# Mutating a minibinder against ribosomal protein S6

The target is ribosomal protein S6 from Lasiosphaeria.

Target sequence: MLYEVIGMVRQGNLNEVKELVLIAGKTVLQQGGVIRDIKNWGTFMLPSSASLNQVRHTRAHYFLMRYDASTKTHREVYRELARDPRVIRATGVTLGNNKLETLSKFGPMNWRRMD

Starting binder: DEKFILEQFEKSNASEKFESFYRRVEKNAKSVSKKEIEDILSVFGDSPTMKKHQETVILNFLKENGIKLID

Computed backbone of the complex, before any changes:
Amino acid sequence: MLYEVIGMVRQGNLNEVKELVLIAGKTVLQQGGVIRDIKNWGTFMLPSSASLNQVRHTRAHYFLMRYDASTKTHREVYRELARDPRVIRATGVTLGNNKLETLSKFGPMNWRRMD
Amino acid sequence: DEKFILEQFEKSNASEKFESFYRRVEKNAKSVSKKEIEDILSVFGDSPTMKKHQETVILNFLKENGIKLID
Repeated sequence: MLYEVIGMVRQGNLNEVKELVLIAGKTVLQQGGVIRDIKNWGTFMLPSSASLNQVRHTRAHYFLMRYDASTKTHREVYRELARDPRVIRATGVTLGNNKLETLSKFGPMNWRRMD
Repeated sequence: DEKFILEQFEKSNASEKFESFYRRVEKNAKSVSKKEIEDILSVFGDSPTMKKHQETVILNFLKENGIKLID
């Protein structure tokens, strides 16, 4: 199934973003998934400020990864990102099911239900 | 493996374009059009999720700064 994760990483060290992208990417590949896309967008404001390790952040470094994987693999990727002390927030989304029209129509996606 | 993953990890200019947008709007704008928002969101290309996320951020910024959304 096609999945997307967006990671919002604390600022200050690009190597931390690279390491997180590697962790997520390796998990996908090691479990037989296929990476479709990786984006390094840079720093953007968060929709609302968030606390990480008792430090409030208003901005984060955003990256995206799209991949084909099992639901189990996707949940593991999300969990690894969400648990990491360097990640302010992670969002996981199902982009498609087994139907072609879901992939060609980016319609009502319920990214809030990644769990 | 690592080489493949990292080759896709080039920095985009999207964040710089957003910073310029916010600075201009904060200093000089009384209103922002829907077209201006669509144009700046286009930097995210084929990611409707990221566009929706950052649209929310822009709209919150306009509301917090008393900037009118038009068109």

All structures and binding outcomes here are computed, and none has been checked by experiment.

## Helix 4 and the loop after helix 1

Trial 1 makes the mutation Pro48→Val in the starting binder, replacing a helix 4 proline that rests against target Phe106. The modelled interface improves, and this design becomes the reference, the best so far, on which the next mutations are made. Val48 meets target Leu103, so a branched nonpolar side chain probably suits this hydrophobic patch.

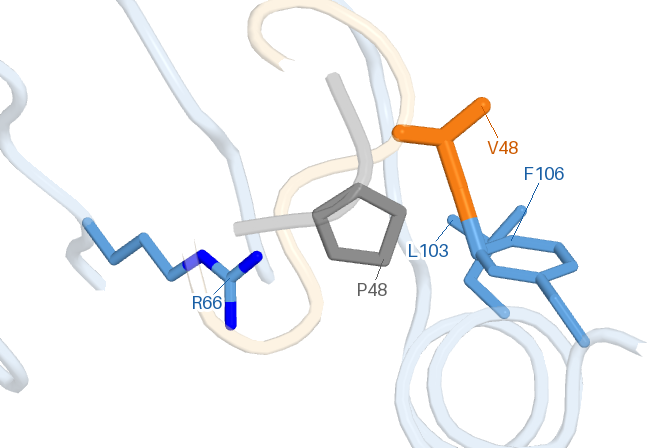
Pro48→Val beside target Arg66, Leu103 and Phe106, with the old side chain gray, the new one orange and target residues blue. Each close-up shows one of several predicted models, with close polar atoms joined by dashes; only those that persist from model to model count as bonds in the text.

Trial 2 combines Glu10→Leu and Leu69→Val. The loop residue Glu10 only grazes target Asn40, and Leu69 has no lasting contact with the target. Predicted affinity is about the same, so the reference stays. Neither replacement finds a new partner, which likely explains the indifference.

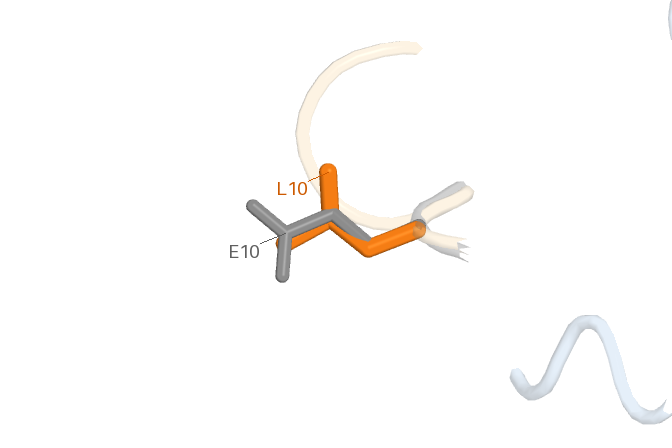
Glu10→Leu, with no target residue near enough to draw.

Trial 3 tests Ser12→Leu, at a loop residue whose backbone hydrogen-bonds to the backbone of target Asn40. The mutation is predicted to weaken binding sharply and is dropped. Leu12 lies against target Asn40 and Trp41, but the backbone bond is gone, as are the binder's links from Glu19 to target Arg59 and from Ser47 to target Glu4. The larger side chain probably keeps the two backbones apart.

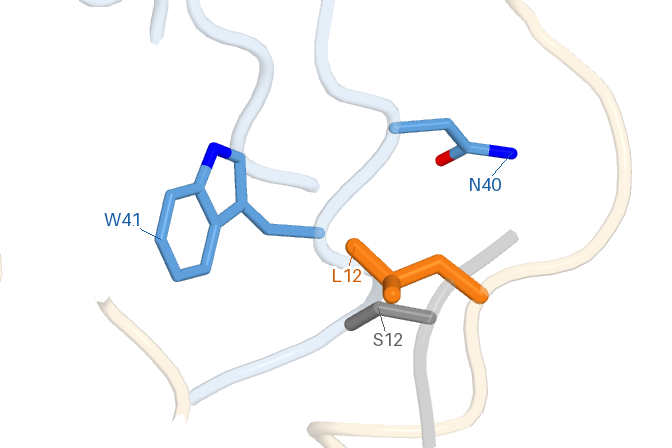
Ser12→Leu with target Asn40 and Trp41.

Trial 4 pairs Asp1→Ser with Lys52→Arg. Asp1 brushes target Leu29, while Lys52 in helix 4 makes no regular contact. The design is predicted to bind more tightly, and both mutations enter the reference. Ser1 still brushes Leu29, and Arg52 just reaches target Phe106, Gly107 and Pro108. Such light contacts explain little, and neither mutation can be credited alone.

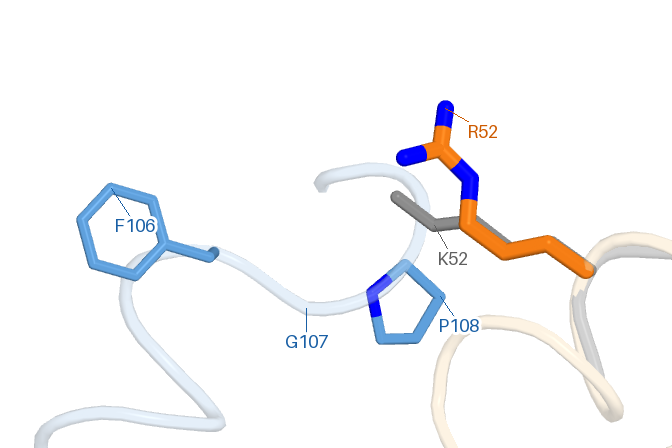
Lys52→Arg with target Phe106, Gly107 and Pro108.

Trial 5 brings Glu10→Gly and Val43→Ile, where the old residues skim target Asn40 and Trp41, respectively. The modelled interface is essentially unchanged, and neither is kept. The new residues skim the same partners, suggesting that both sit at the margin of the site.

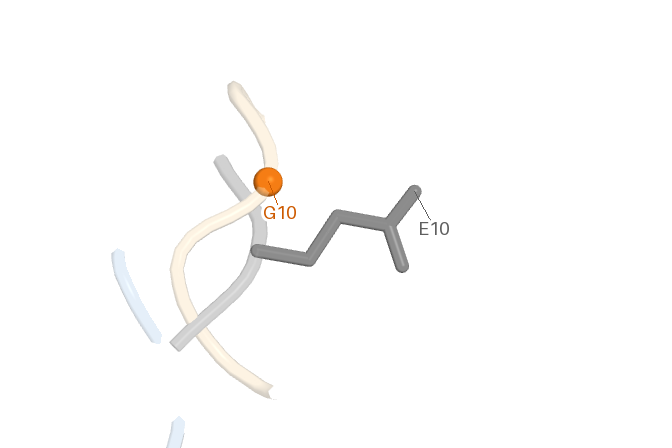
Glu10→Gly, with no target residue within drawing range.

## Along the binder's helices

Trial 6 introduces Ile5→Leu and Phe18→Asn. Ile5 in helix 1 nestles among target Val21, Leu22, Gly25, Lys26, Leu29 and Ile35, and Phe18 in helix 2 leans on target Phe44. Predicted affinity is much lower, so the pair is discarded. Leu5 trades Val21 and Lys26 for target Ile38. Asn18 stays beside Phe44 and hydrogen-bonds to the backbone of target Thr43. A poorer fit at position 5, the loss of an aromatic pairing at 18, or both could be responsible.

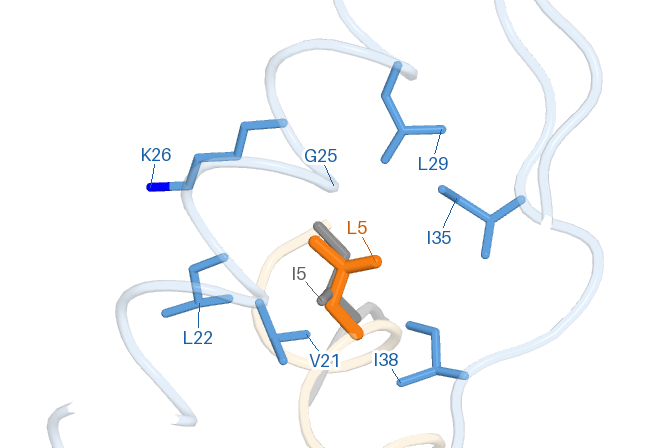
Ile5→Leu among target Val21, Leu22, Gly25, Lys26, Leu29, Ile35 and Ile38.

Trial 7 restores the first residue with Ser1→Asp and adds Thr56→Ile. Ser1 is in glancing contact with target Leu29, and Thr56 sits against target Pro47. Predicted binding hardly moves, and the reference stands. Asp1 settles onto Leu29 and Ile56 adds target Arg113, while binder Ser47 loses its hydrogen bond to target Glu4. The gains and the loss may offset each other.

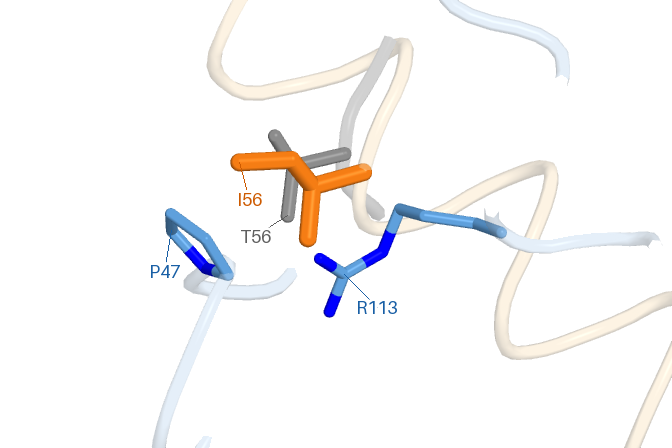
Thr56→Ile with target Pro47 and Arg113.

Trial 8 changes only Ile37→Val, at a helix 3 position with no persistent target contact. The modelled interface holds level, and Ile37 remains. Val37 finds no partner either, so the missing methyl group seems to matter little in this design.

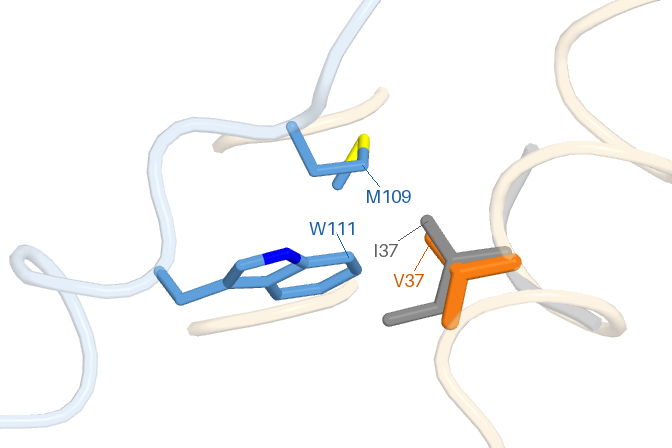
Ile37→Val near target Met109 and Trp111.

Trial 9 couples Lys11→Tyr with Val57→Lys. Lys11 lies along target Asn40, and Val57 in helix 4 fits against target Met45 and Pro47. The pair is predicted to impair binding severely and is set aside. Tyr11 hardly reaches Asn40, while Lys57 keeps valine's partners and hydrogen-bonds to the backbone of target Leu46. However, binder His53 loses target Met8 and Tyr62, and Thr56 loses Pro47. The long lysine may unseat helix 4, though the tyrosine could contribute.

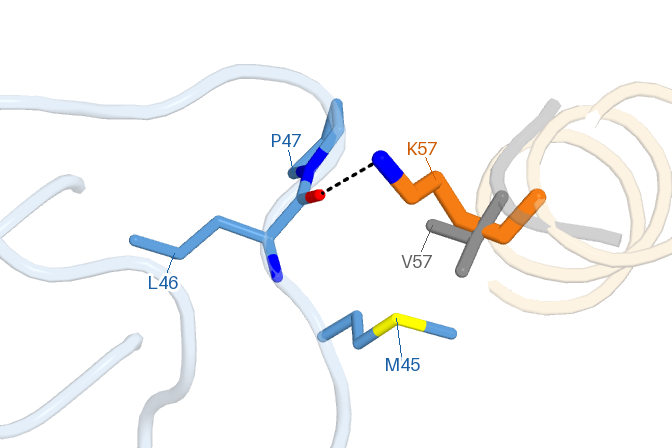
Val57→Lys with target Met45, Leu46 and Pro47.

Trial 10 makes Val43→Met and Val57→Met, replacing the valine at the edge of target Trp41 and the one against target Met45 and Pro47. The modelled interface deteriorates badly, so both valines stay. Met43 has no stable contact. Met57 retains its partners, but binder Gln54 loses a hydrogen bond to the backbone of target Met45. Since both a charged and a nonpolar long side chain at 57 accompany large losses, length may be the problem, although neither is tested alone.

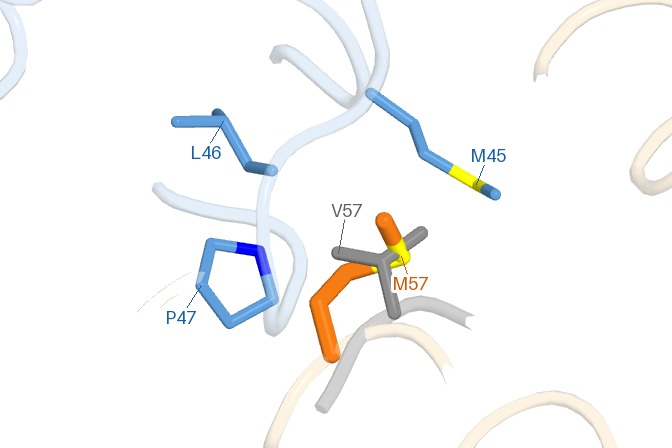
Val57→Met with target Met45, Leu46 and Pro47.

## The target's C-terminal tail and the helix 1 patch

Trial 11 joins Ser15→Ala to Glu55→Lys. Ser15 in helix 2 touches target Gly42 and Phe44, while Glu55 in helix 4 has no steady partner. Together they are predicted to strengthen binding, and this becomes the reference. Ala15 keeps the Phe44 contact. Lys55 lies along target Met109 and Trp111 and hydrogen-bonds to the backbone of target Asn110, and binder Glu38 now hydrogen-bonds to Trp111. Engaging this tail is a plausible source of the gain, but alanine's preference for helices may also help.

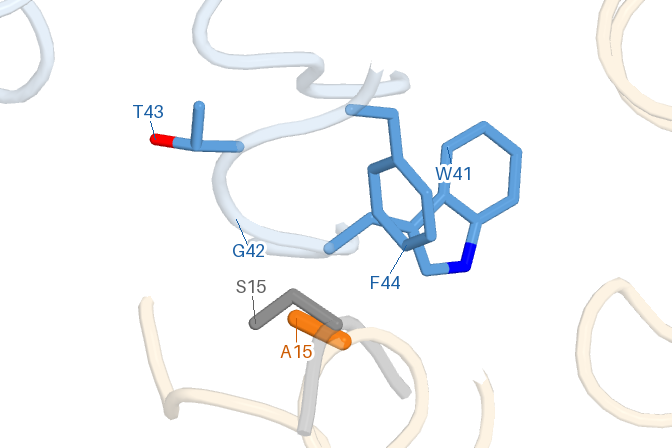
Ser15→Ala with target Trp41, Gly42, Thr43 and Phe44.

Trial 12 tries Leu6→Phe and Glu38→Asp. Leu6 contacts target Lys18 and Leu22, and binder Glu38 both touches and hydrogen-bonds to target Met109 and Trp111. The design is predicted to bind more weakly and is not carried forward. Phe6 keeps only Leu22, and Asp38 merely grazes Trp111. Aspartate is probably too short to make those hydrogen bonds, though the poorer fit at position 6 may share the blame.

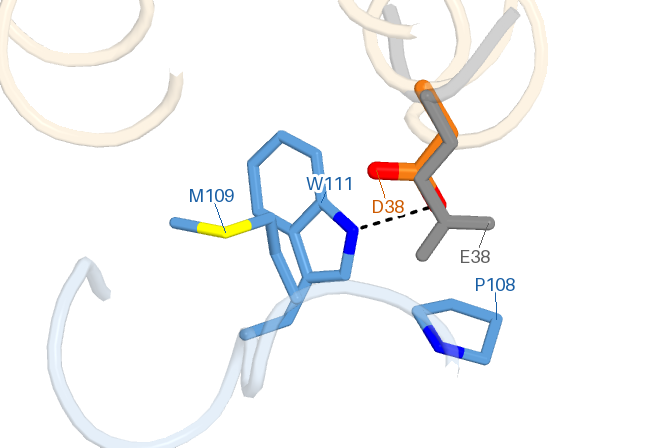
Glu38→Asp with target Pro108, Met109 and Trp111.

Trial 13 makes Ile5→Arg and Phe9→His. Ile5 occupies its patch around target Val21, Leu22 and Leu29, and Phe9 sits among target Leu14, Val17, Lys18, Val21 and Asn40. Predicted affinity falls steeply, and the reference is retained. The binder shifts position: Arg5 has no lasting contact, His9 only brushes target Asn40 and His61, and binder Glu2 loses its salt bridge to target Lys26. This largely hydrophobic surface probably has little to offer charged or polar replacements.

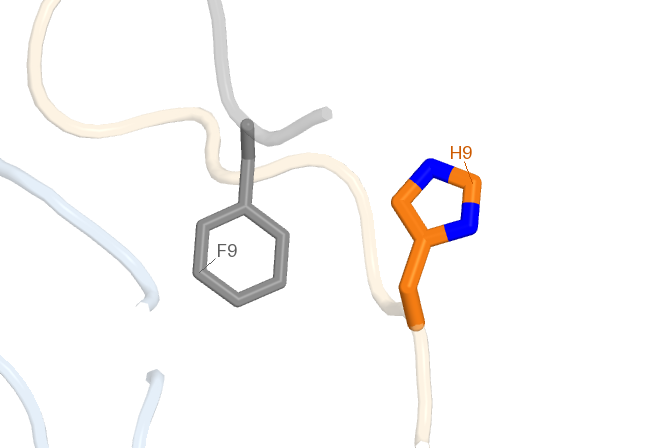
Phe9→His, with the old binder laid onto the new pose and no target residue close enough to draw.

Trial 14 combines Glu10→Lys with Lys34→Tyr. Glu10 skims target Asn40, and Lys34 in helix 3 rests on target Trp111. The modelled interface deteriorates, and both are left behind. Lys10 makes a backbone-to-backbone hydrogen bond with Asn40, but Tyr34 leaves Trp111, and binder Glu38 and Leu41 no longer lie against target Met109. As position 10 has tolerated leucine and glycine, a looser hold on the tail is the likelier cause, though the charge reversal cannot be excluded.

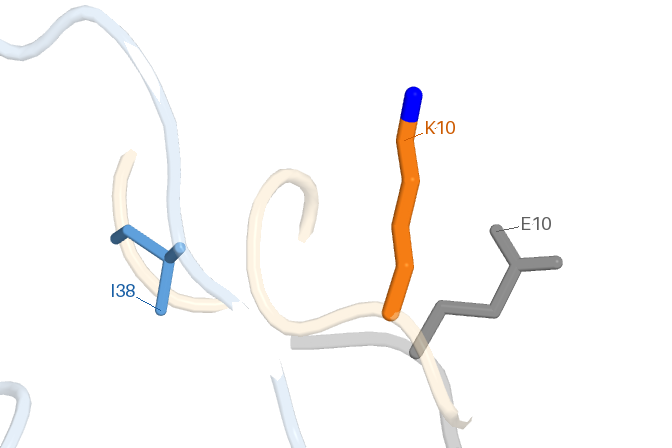
Glu10→Lys near target Ile38.

Trial 15 pairs Phe9→Val with Leu59→Pro. Phe9 spans the patch that includes target Leu14, Val17 and Val21, and Leu59 in helix 4 touches target Met114. The result is predicted to bind far more weakly and is rejected. Val9 gains a backbone hydrogen bond to target Asn40 but no longer reaches Leu14 or Val17, and binder Ile5 loses target Lys26 and Leu29. Pro59 still meets Met114. Valine may underfill the patch, and proline, lacking a backbone NH, may distort the helix.

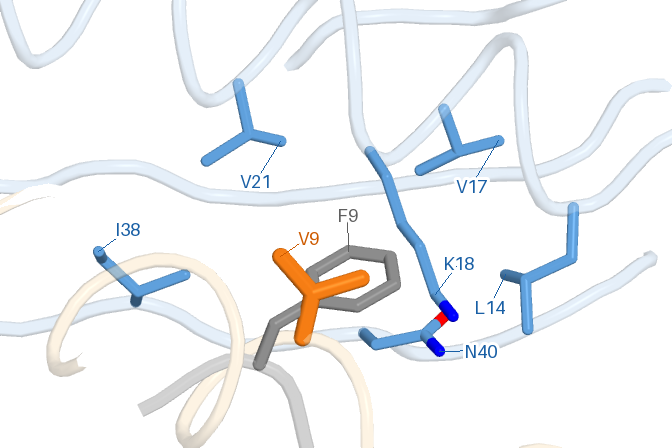
Phe9→Val with target Leu14, Val17, Lys18, Val21, Ile38 and Asn40.

Trial 16 tests Phe4→Leu and Lys55→Arg. Phe4 rests on target Ile35, and Lys55 lies along target Met109 and Trp111 while bonding to the backbone of Asn110. Predicted affinity is much the same, so the reference stays. Leu4 loses its contact, and Arg55 keeps Met109 and Trp111 without the hydrogen bond. This suggests that neither the Ile35 contact nor that bond is essential.

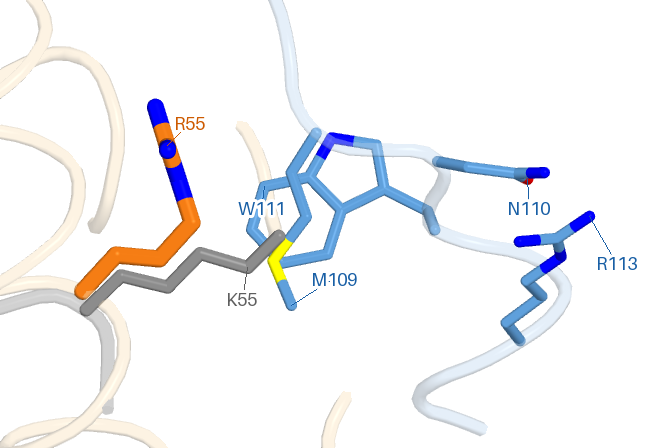
Lys55→Arg with target Met109, Asn110, Trp111 and Arg113.

## The whole interface

The best design is the one from trial 11, carrying Asp1→Ser, Ser15→Ala, Pro48→Val, Lys52→Arg and Glu55→Lys. It is predicted to bind far more tightly than the starting binder, and its interface is modelled with confidence.

Final binder: SEKFILEQFEKSNAAEKFESFYRRVEKNAKSVSKKEIEDILSVFGDSVTMKRHQKTVILNFLKENGIKLID

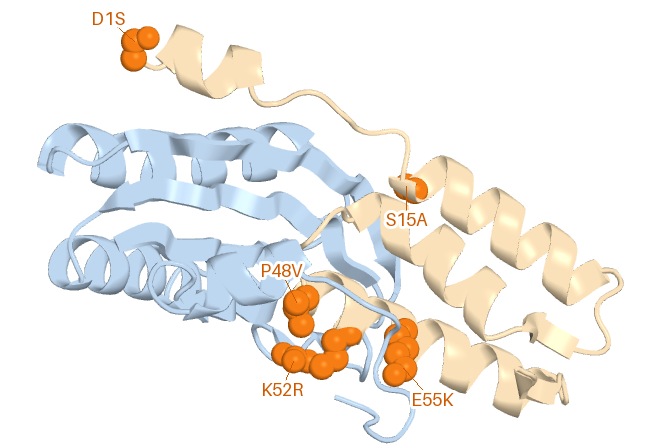
The final complex, with the target pale blue, the binder pale orange and side chains that differ from the start as orange spheres.

The predictions favor hydrophobic side chains of the right shape at the main binder contacts: Ile5 and Phe9 on the target surface running from Leu14 to Leu29, Phe18 against target Phe44, and a compact Val57 against target Met45 and Pro47. That evidence comes from paired mutations. Single mutations support a small Ser12, whose backbone can pair with target Asn40, and valine over proline at 48, which in the final model lies against target Phe106.

At the target's tail, the models favor long side chains that can lie along Met109 and Trp111, namely binder Lys34, Glu38 and a lysine or arginine at 55. Binder positions 10, 37 and 69 appear more forgiving. The changes to avoid, on these predictions, are bulk at 12, long side chains at 57, polar residues at 5, 9 or 18, shorter ones at 9 or 38, and probably proline at 59. A new hydrogen bond is not enough by itself, since several designs gain one while their predicted affinity falls.